# Mutations in a minibinder against a bacterial DUF6883 domain-containing protein

The target was a DUF6883 domain-containing protein from bacteria.

Target sequence: MKLPAAERAVIESAKIRDYLLSTSHPVGRFKAPFFASLGYTSANWHRLEADLRDLAISGDTEPGHDSPYGQKYEIRGTLKSPSGKLAEVVTIWIILFGGDVPQFVTAFPGETT

Starting binder sequence: NEEIEEDIEEMEEGVADIKKEKKDELKDEKIEFEIEDLLLDTGNFFKSIAKSLSSSERKKLMRELLEGLKKYIKELLKKQ

A model of the two together, with the target as the first chain:
Amino acid sequence: MKLPAAERAVIESAKIRDYLLSTSHPVGRFKAPFFASLGYTSANWHRLEADLRDLAISGDTEPGHDSPYGQKYEIRGTLKSPSGKLAEVVTIWIILFGGDVPQFVTAFPGETT
Amino acid sequence: NEEIEEDIEEMEEGVADIKKEKKDELKDEKIEFEIEDLLLDTGNFFKSIAKSLSSSERKKLMRELLEGLKKYIKELLKKQ
């Protein structure tokens, strides 16, 4: 099953710039080295946004963790990173109750099988 | 494994403790949602890399992540 309305998905730039790629966010700074090892930096943050959007469009979903605010979806896939490395990632999306487009929640490393 | 699950539980308990301590300040549903979302994300990230770490490295990372979670929550509450 594909992510509903994936082509209209919303990705807040702050989630990319100020969390996933931030070296100063209290938690994100521990996640940023994973993305940096693939070549994603604050300078090319738009590339990570674009790659996550492509994954949302092409990937198959699984039900995400239950949420009182919406329906979550989990998409596992491969990033073809700026460094040329391939990386497995898990991305989380939510369609808020009362809404009709997915919003990006987060991403983290997946299993390399 | 049980050790990784115990570390995740420790992070969850640490966040629960600070939420209880700050319950009178934590009135905004949006902020509570952000805290729970970050806790879930942090646990998933920890699981994703914990198996490649030694036991001492896992413990250190878990404690650093929990410190980050506590700092984030305090910063959020200052801004509301």

All structures and mutational effects described here were computational predictions, assessed at the binding interface, and none was measured.

## 1. T42D, F45S and K51E

The T42D/F45S/K51E variant was predicted to bind far more weakly than the starting design, which remained the parent sequence. On binder helix 2, T42 had packed against target V27 and F45 against target F30, K31 and P109, while K51 had only grazed target E111. The variant could not be placed reliably on the target. Removing an aromatic ring and adding a charge beside nonpolar residues were both plausible causes, but their effects were not separated.

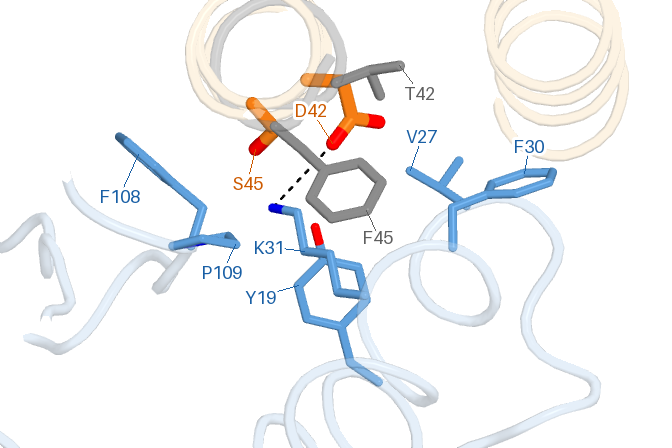
Binder F45S and T42D near target V27, F30, K31 and P109, with old side chains in gray, new ones in orange and target residues in blue. In every panel, a dashed line is a polar contact in that particular model; the description keeps to bonds found in a majority of the models.

## 2. L65M

Due to L65M, the predicted interaction was undermined, and the mutation was dropped. Leucine and methionine at this helix 3 position both lay against target F30. Binder L61 also reached F30 in the variant, whereas binder D41 lost its packing against target Y19. Branched leucine may have fitted the aromatic ring better than the more flexible methionine.

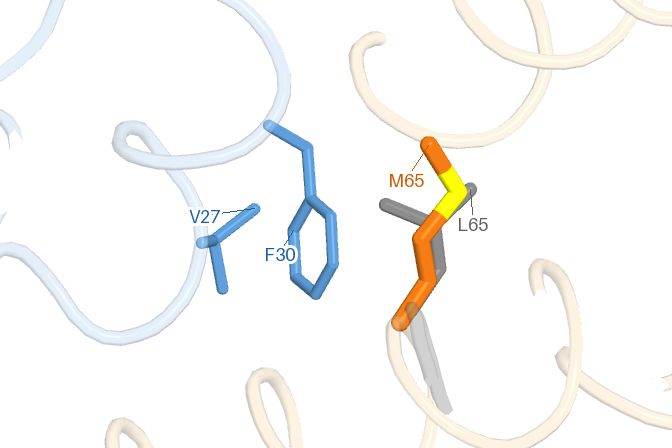
Binder L65M beside target V27 and F30.

## 3. K27R, Y72A and E75Q

In the model, K27R, Y72A and E75Q together rendered the binder stickier toward the target, and this variant became the parent sequence. On binder helix 3, Y72 had contacted target H25 and P26, whereas A72 met only P26. Q75 settled against the same proline, which E75 had only brushed. Binder loop residue 27 made no lasting contact in either form. A smaller side chain and an uncharged neighbor may have accommodated the target loop better, although no single mutation could be credited.

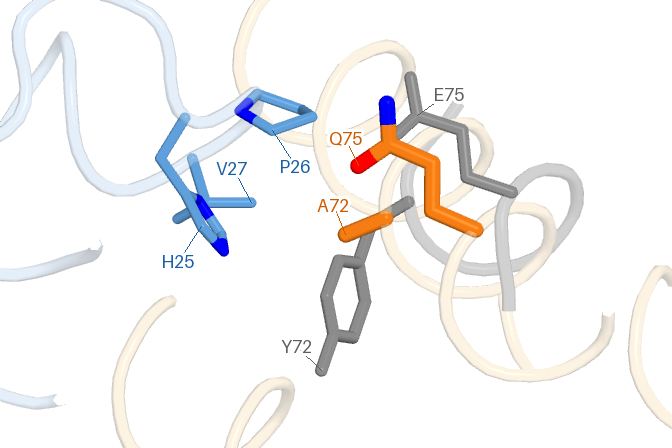
Binder Y72A and E75Q with target H25, P26 and V27.

## 4. L38R, D41K and S48N

Against the parent sequence, the L38R/D41K/S48N variant had much weaker predicted binding and was discarded. Binder D41 had formed hydrogen bonds to target Y19 and T106 and a salt bridge to target K31. Also on helix 2, L38 had rested on target Y19 and V27, and S48 on target P109. No dependable binding arrangement emerged for the variant, possibly because the new positive charges repelled target K31 and disrupted nonpolar packing.

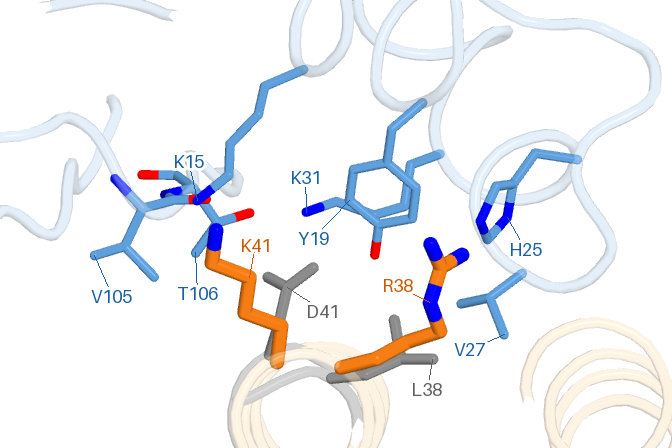
Binder D41K and L38R, overlaid on the parent's pose, with target Y19, V27, K31 and T106.

## 5. L38F

With L38F, the computed interaction was severely undermined, so leucine was kept. Binder L38 had packed against target Y19 and V27; phenylalanine still reached Y19 but met H25 instead of V27. Since both side chains are hydrophobic, the result suggested that this site depended on shape, with a rigid ring fitting poorly in place of leucine.

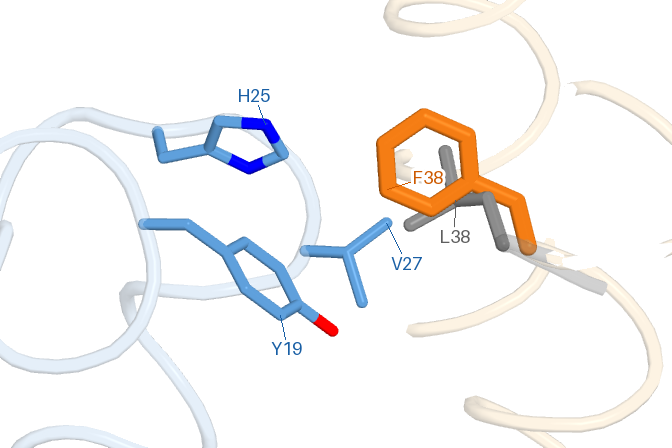
Binder L38F among target Y19, H25 and V27.

## 6. F33M, L38D and L69F

F33M, L38D and L69F left the modelled binder far less sticky toward the target, and the set was rejected. Binder residue 33 stayed on target Y69 and exchanged target I94 for L96. D38 lost leucine's contacts with target Y19 and V27, and binder F69 only skimmed V27, where L69 had packed. Binder F45 and I49 gained contacts with target F108 and P109, respectively, while A72 left target P26. A carboxylate at the nonpolar site of residue 38 was a likely liability, though it was not tested alone.

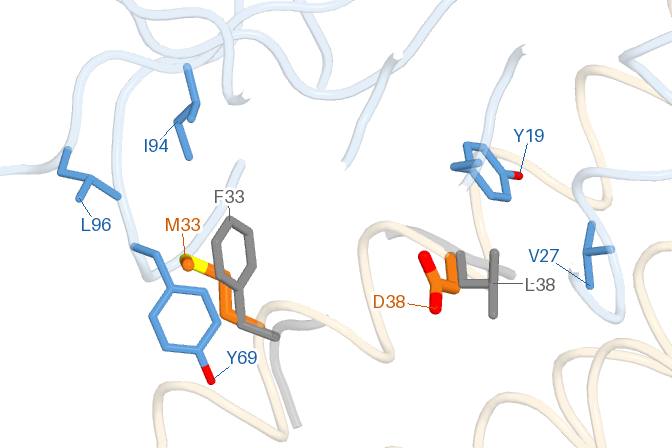
Binder F33M and L38D with target Y19, V27, Y69, I94 and L96.

## 7. E29D

The E29D variant and the parent sequence were predicted to bind about equally, and E29 was retained. On binder helix 2, glutamate had leaned against target Y69, whereas the shorter aspartate engaged it through a backbone hydrogen bond. Binder K51 also gained a salt bridge to target E111. These polar interactions may have done little more than replace interactions with water.

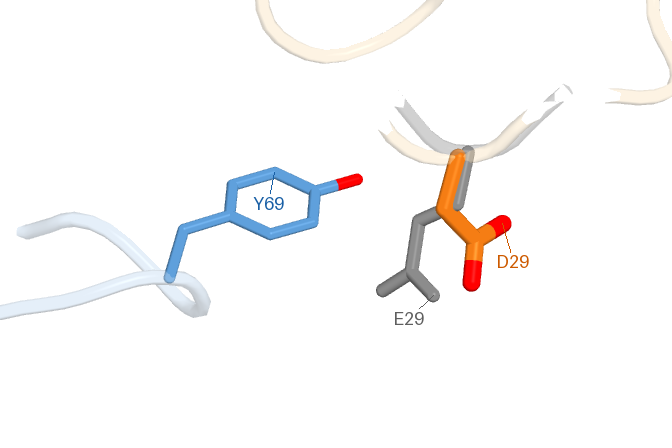
Binder E29D next to target Y69.

## 8. A72L

Owing to A72L, the predicted interaction was greatly weakened, and alanine stayed. Binder A72 had touched only target P26, while leucine reached H25, P26 and V27, and binder F45 gained target F108. However, binder L38 lost its packing against target Y19 and V27, as did D41 against Y19. Leucine appeared to engage the target loop at the expense of more valuable contacts on helix 2.

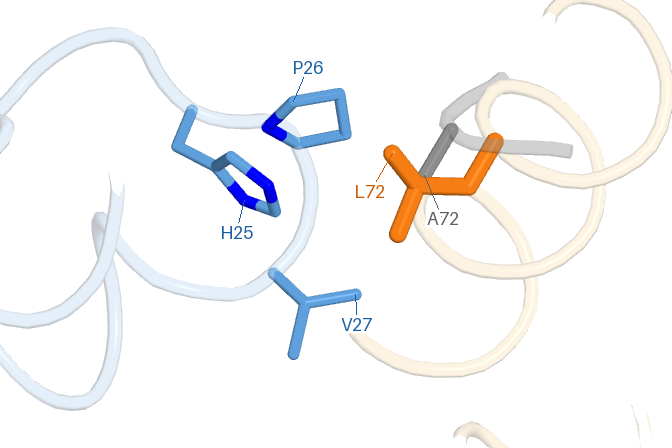
Binder A72L with target H25, P26 and V27.

## 9. G68L

In the prediction, G68L made the binder much less sticky toward the target, and it was not carried forward. G68, on binder helix 3, had been in marginal contact with target P26 and V27, and the leucine variant had no credible placement. The absence of a side chain probably let the helix approach the target closely, leaving no room for leucine.

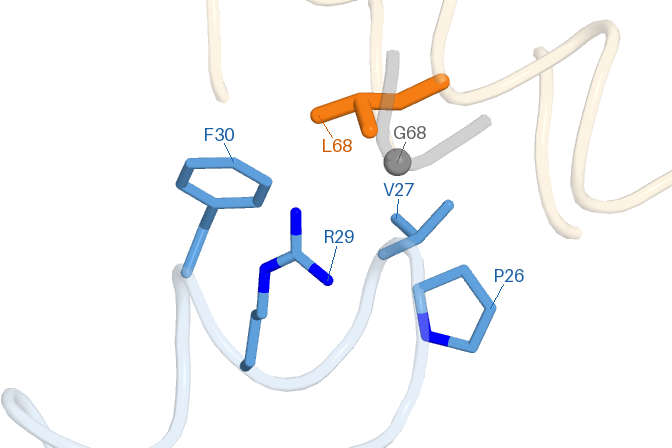
Binder G68L near target P26, V27, R29 and F30.

## 10. L69F

The L69F variant was predicted to bind more tightly than the parent sequence and replaced it. L69, on binder helix 3, had packed against target V27, which phenylalanine touched only lightly. Binder I49 gained a contact with target P109, and L40 lost one with target H65. These contacts did not clearly explain the gain, although the ring may have adjusted how the binder helices sat together. The result also pointed to F33M, L38D or both as the source of the loss in variant 6.

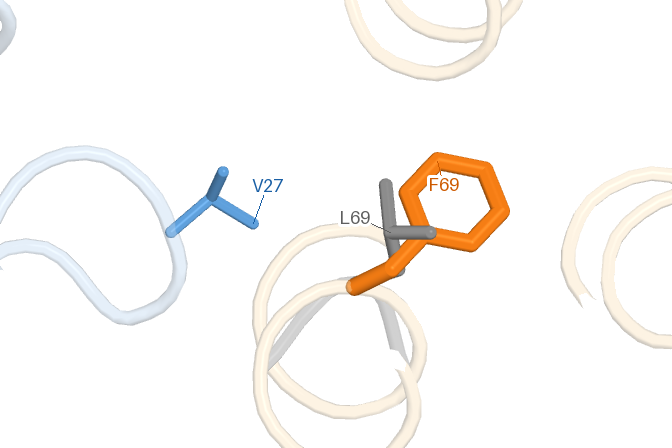
Binder L69F beside target V27.

## 11. F33K, L38D and N44S

Due to F33K, L38D and N44S, the modelled interaction was strongly undermined, and the parent sequence stood. Binder K33 kept target Y69 and added L96, and S44 kept target F108, but D38 again lost the leucine's hold on target Y19 and V27. Binder D41 no longer packed against target K31, nor T42 against target V27. Binder S48 shifted from target P109 to F108, and E36 reached target Y69. The recurrence of L38D in a large loss added to the suspicion against it without isolating its effect.

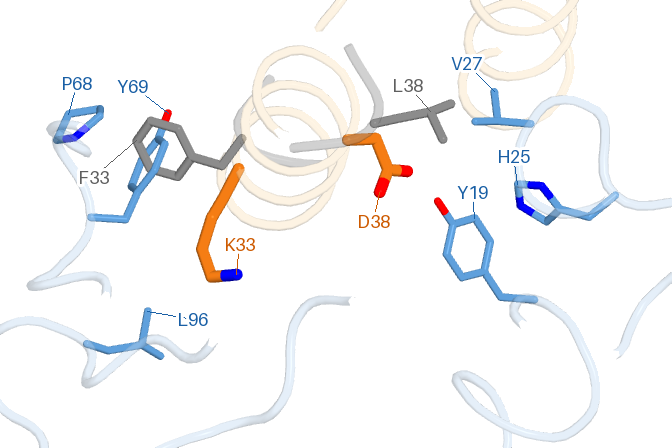
Binder F33K and L38D with target Y19, V27, Y69 and L96.

## 12. E36D

E36D left the binder about as sticky toward the target as before in the model, and it was not adopted. E36, on binder helix 2, had lacked a stable partner, whereas aspartate formed a hydrogen bond to target Y69. Binder F33 also gained target I94 and L96. As with E29D, a new hydrogen bond to this tyrosine brought no evident advantage.

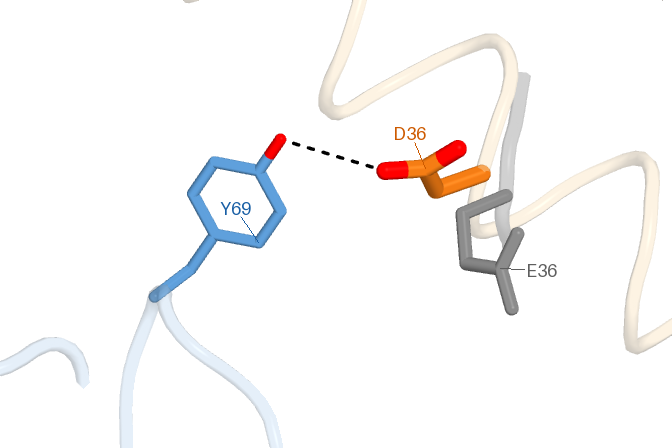
Binder E36D next to target Y69.

## 13. F33E, F45K and E64M

Relative to the parent sequence, the F33E/F45K/E64M variant was expected to bind far more weakly and was set aside. Binder F33 had contacted target Y69, F45 had contacted target F30, K31 and P109, and E64 had lain against target F30. The variant's position on the target was uncertain. Replacing aromatic rings with charges probably removed useful packing, and K45 may have repelled target K31. As in variant 1, the contribution of F45 could not be separated.

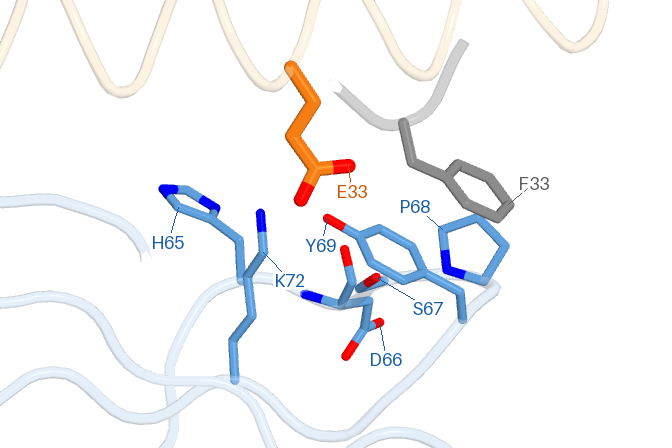
Binder F33E, overlaid on the parent's pose, with target H65, P68, Y69 and K72.

## 14. I49V

With I49V, the predicted interaction was essentially undisturbed, and isoleucine was kept. I49, on binder helix 2, had packed against target P109, which the shorter valine scarcely reached. Binder L40 regained target H65. Both contact changes that had appeared elsewhere with L69F were thus largely reversed at no clear cost, suggesting that neither accounted for its benefit.

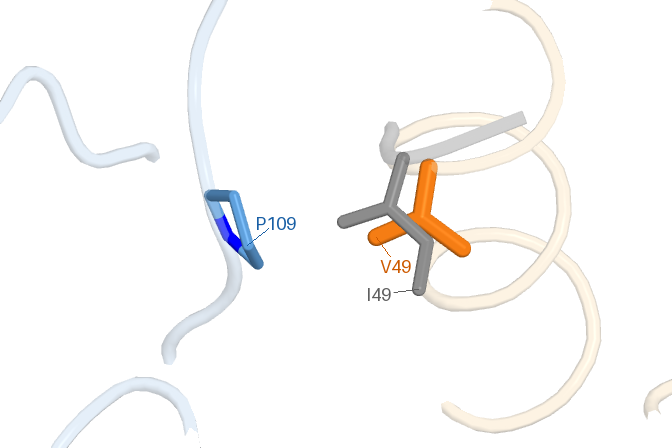
Binder I49V beside target P109.

## 15. L40Q

L40Q rendered the modelled binder no more or less sticky toward the target to any clear degree, so the parent sequence was unchanged. L40, on binder helix 2, had made only glancing contact with target K72, and glutamine made no persistent contact. The position seemed peripheral enough to accept a polar side chain.

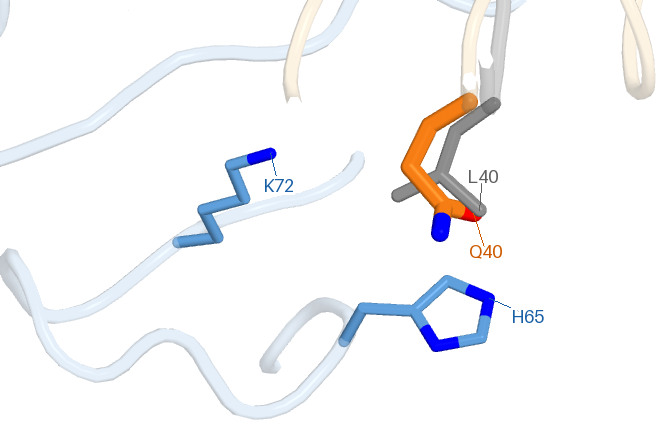
Binder L40Q near target H65 and K72.

## 16. F33L, S52G and L61I

The F33L/S52G/L61I variant roughly matched the parent sequence in predicted binding and was not retained. Binder L33 preserved the packing against target Y69, and residue 52 had no steady partner before or after. I61 lost the contact that L61 had made with target F30, and binder I49 left target P109. Those contacts appeared dispensable, and an aliphatic residue seemed adequate at position 33, although the mutations could have offset one another.

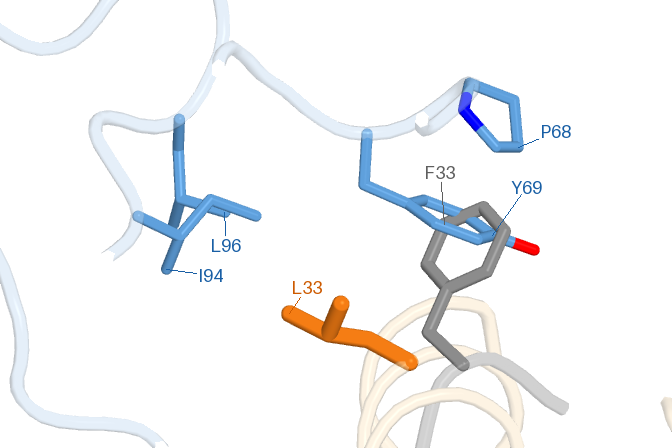
Binder F33L with target P68, Y69, I94 and L96.

## 17. K71Y

After K71Y, the computed interaction was about as strong as before, and lysine remained. Both side chains at this helix 3 position lay against target P26, and binder L40 regained target H65 in the variant. The methylene groups of lysine may have offered the proline as useful a surface as the tyrosine ring did.

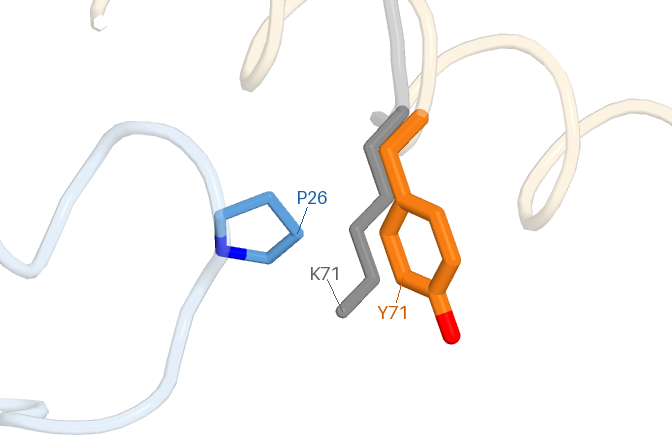
Binder K71Y beside target P26.

## 18. A72Q

In the prediction, A72Q made little difference to how sticky the binder was toward the target, and alanine was retained. Glutamine kept the contact with target P26 and added H25. Unlike leucine in variant 8, it neither packed against target V27 nor cost binder L38 its contacts. Shape or polarity therefore seemed to matter beyond size, although leucine had been tried before L69F entered the parent sequence.

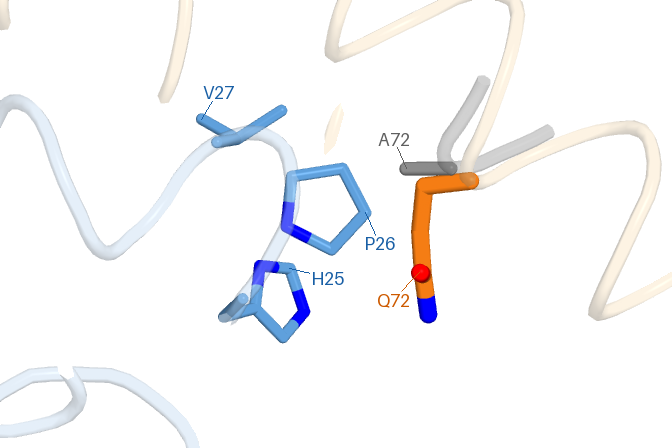
Binder A72Q with target H25, P26 and V27.

## 19. D37N, L38M and D41H

The D37N/L38M/D41H variant was predicted to bind much more weakly than the parent sequence and was rejected. Binder D37 had formed a salt bridge to target K72 and a hydrogen bond to Y69, and had touched V105. Binder D41 had linked target Y19, K31 and T106, while L38 had covered target Y19 and V27. No reliable complex was obtained. Loss of the negative charges facing the target lysines was a plausible cause, though L38M may have contributed.

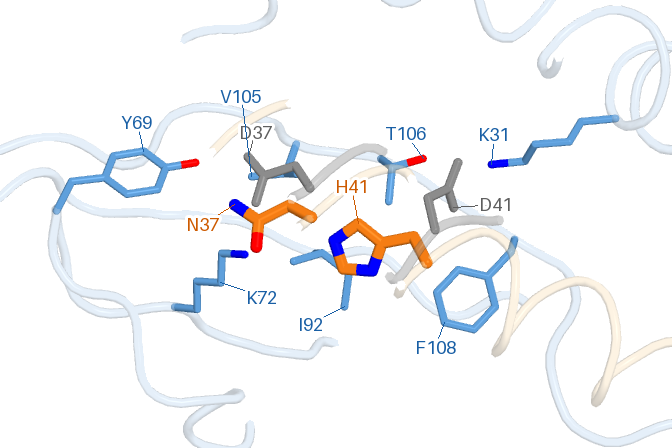
Binder D41H and D37N, overlaid on the parent's pose, with target K31, Y69, K72, V105 and T106.

## Final design and interface preferences

The best design was variant 10, which carried K27R, Y72A and E75Q from variant 3 together with L69F. Its predicted binding was far better than that of the starting design, and its interface was modelled with confidence.

Final binder sequence: NEEIEEDIEEMEEGVADIKKEKKDELRDEKIEFEIEDLLLDTGNFFKSIAKSLSSSERKKLMRELLEGFKKAIKQLLKKQ

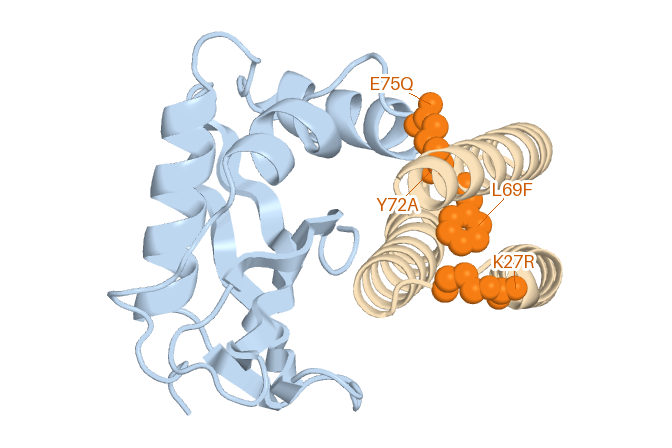
The final complex, with the target in pale blue, the binder in pale orange and side chains that differ from the start as orange spheres.

The predictions favored a binder whose helix 2 combined acidic and hydrophobic side chains. Aspartates at binder positions 37 and 41 paired with target K72 and K31 and formed hydrogen bonds to target Y69, Y19 and T106. Binder L38 and T42 covered target V27, and F45 lay against target F30, K31 and P109. The case for leucine at position 38 was the most direct, since support for the others came from contacts and combined mutations.

On binder helix 3, the predictions favored leucine at position 65 against target F30, glycine at 68, phenylalanine at 69, and alanine or glutamine at 72 beside target P26. Binder positions 29, 36, 40, 49 and 71 tolerated the substitutions tried. The changes to avoid were a ring at position 38 and leucine at 68 or 72, and probably also charges at 38 or 42, polar replacements for F45, and loss of the acids at 37 and 41. Overall, the models favored preserving the fit around target Y19, V27 and K31 over adding contacts at the edges.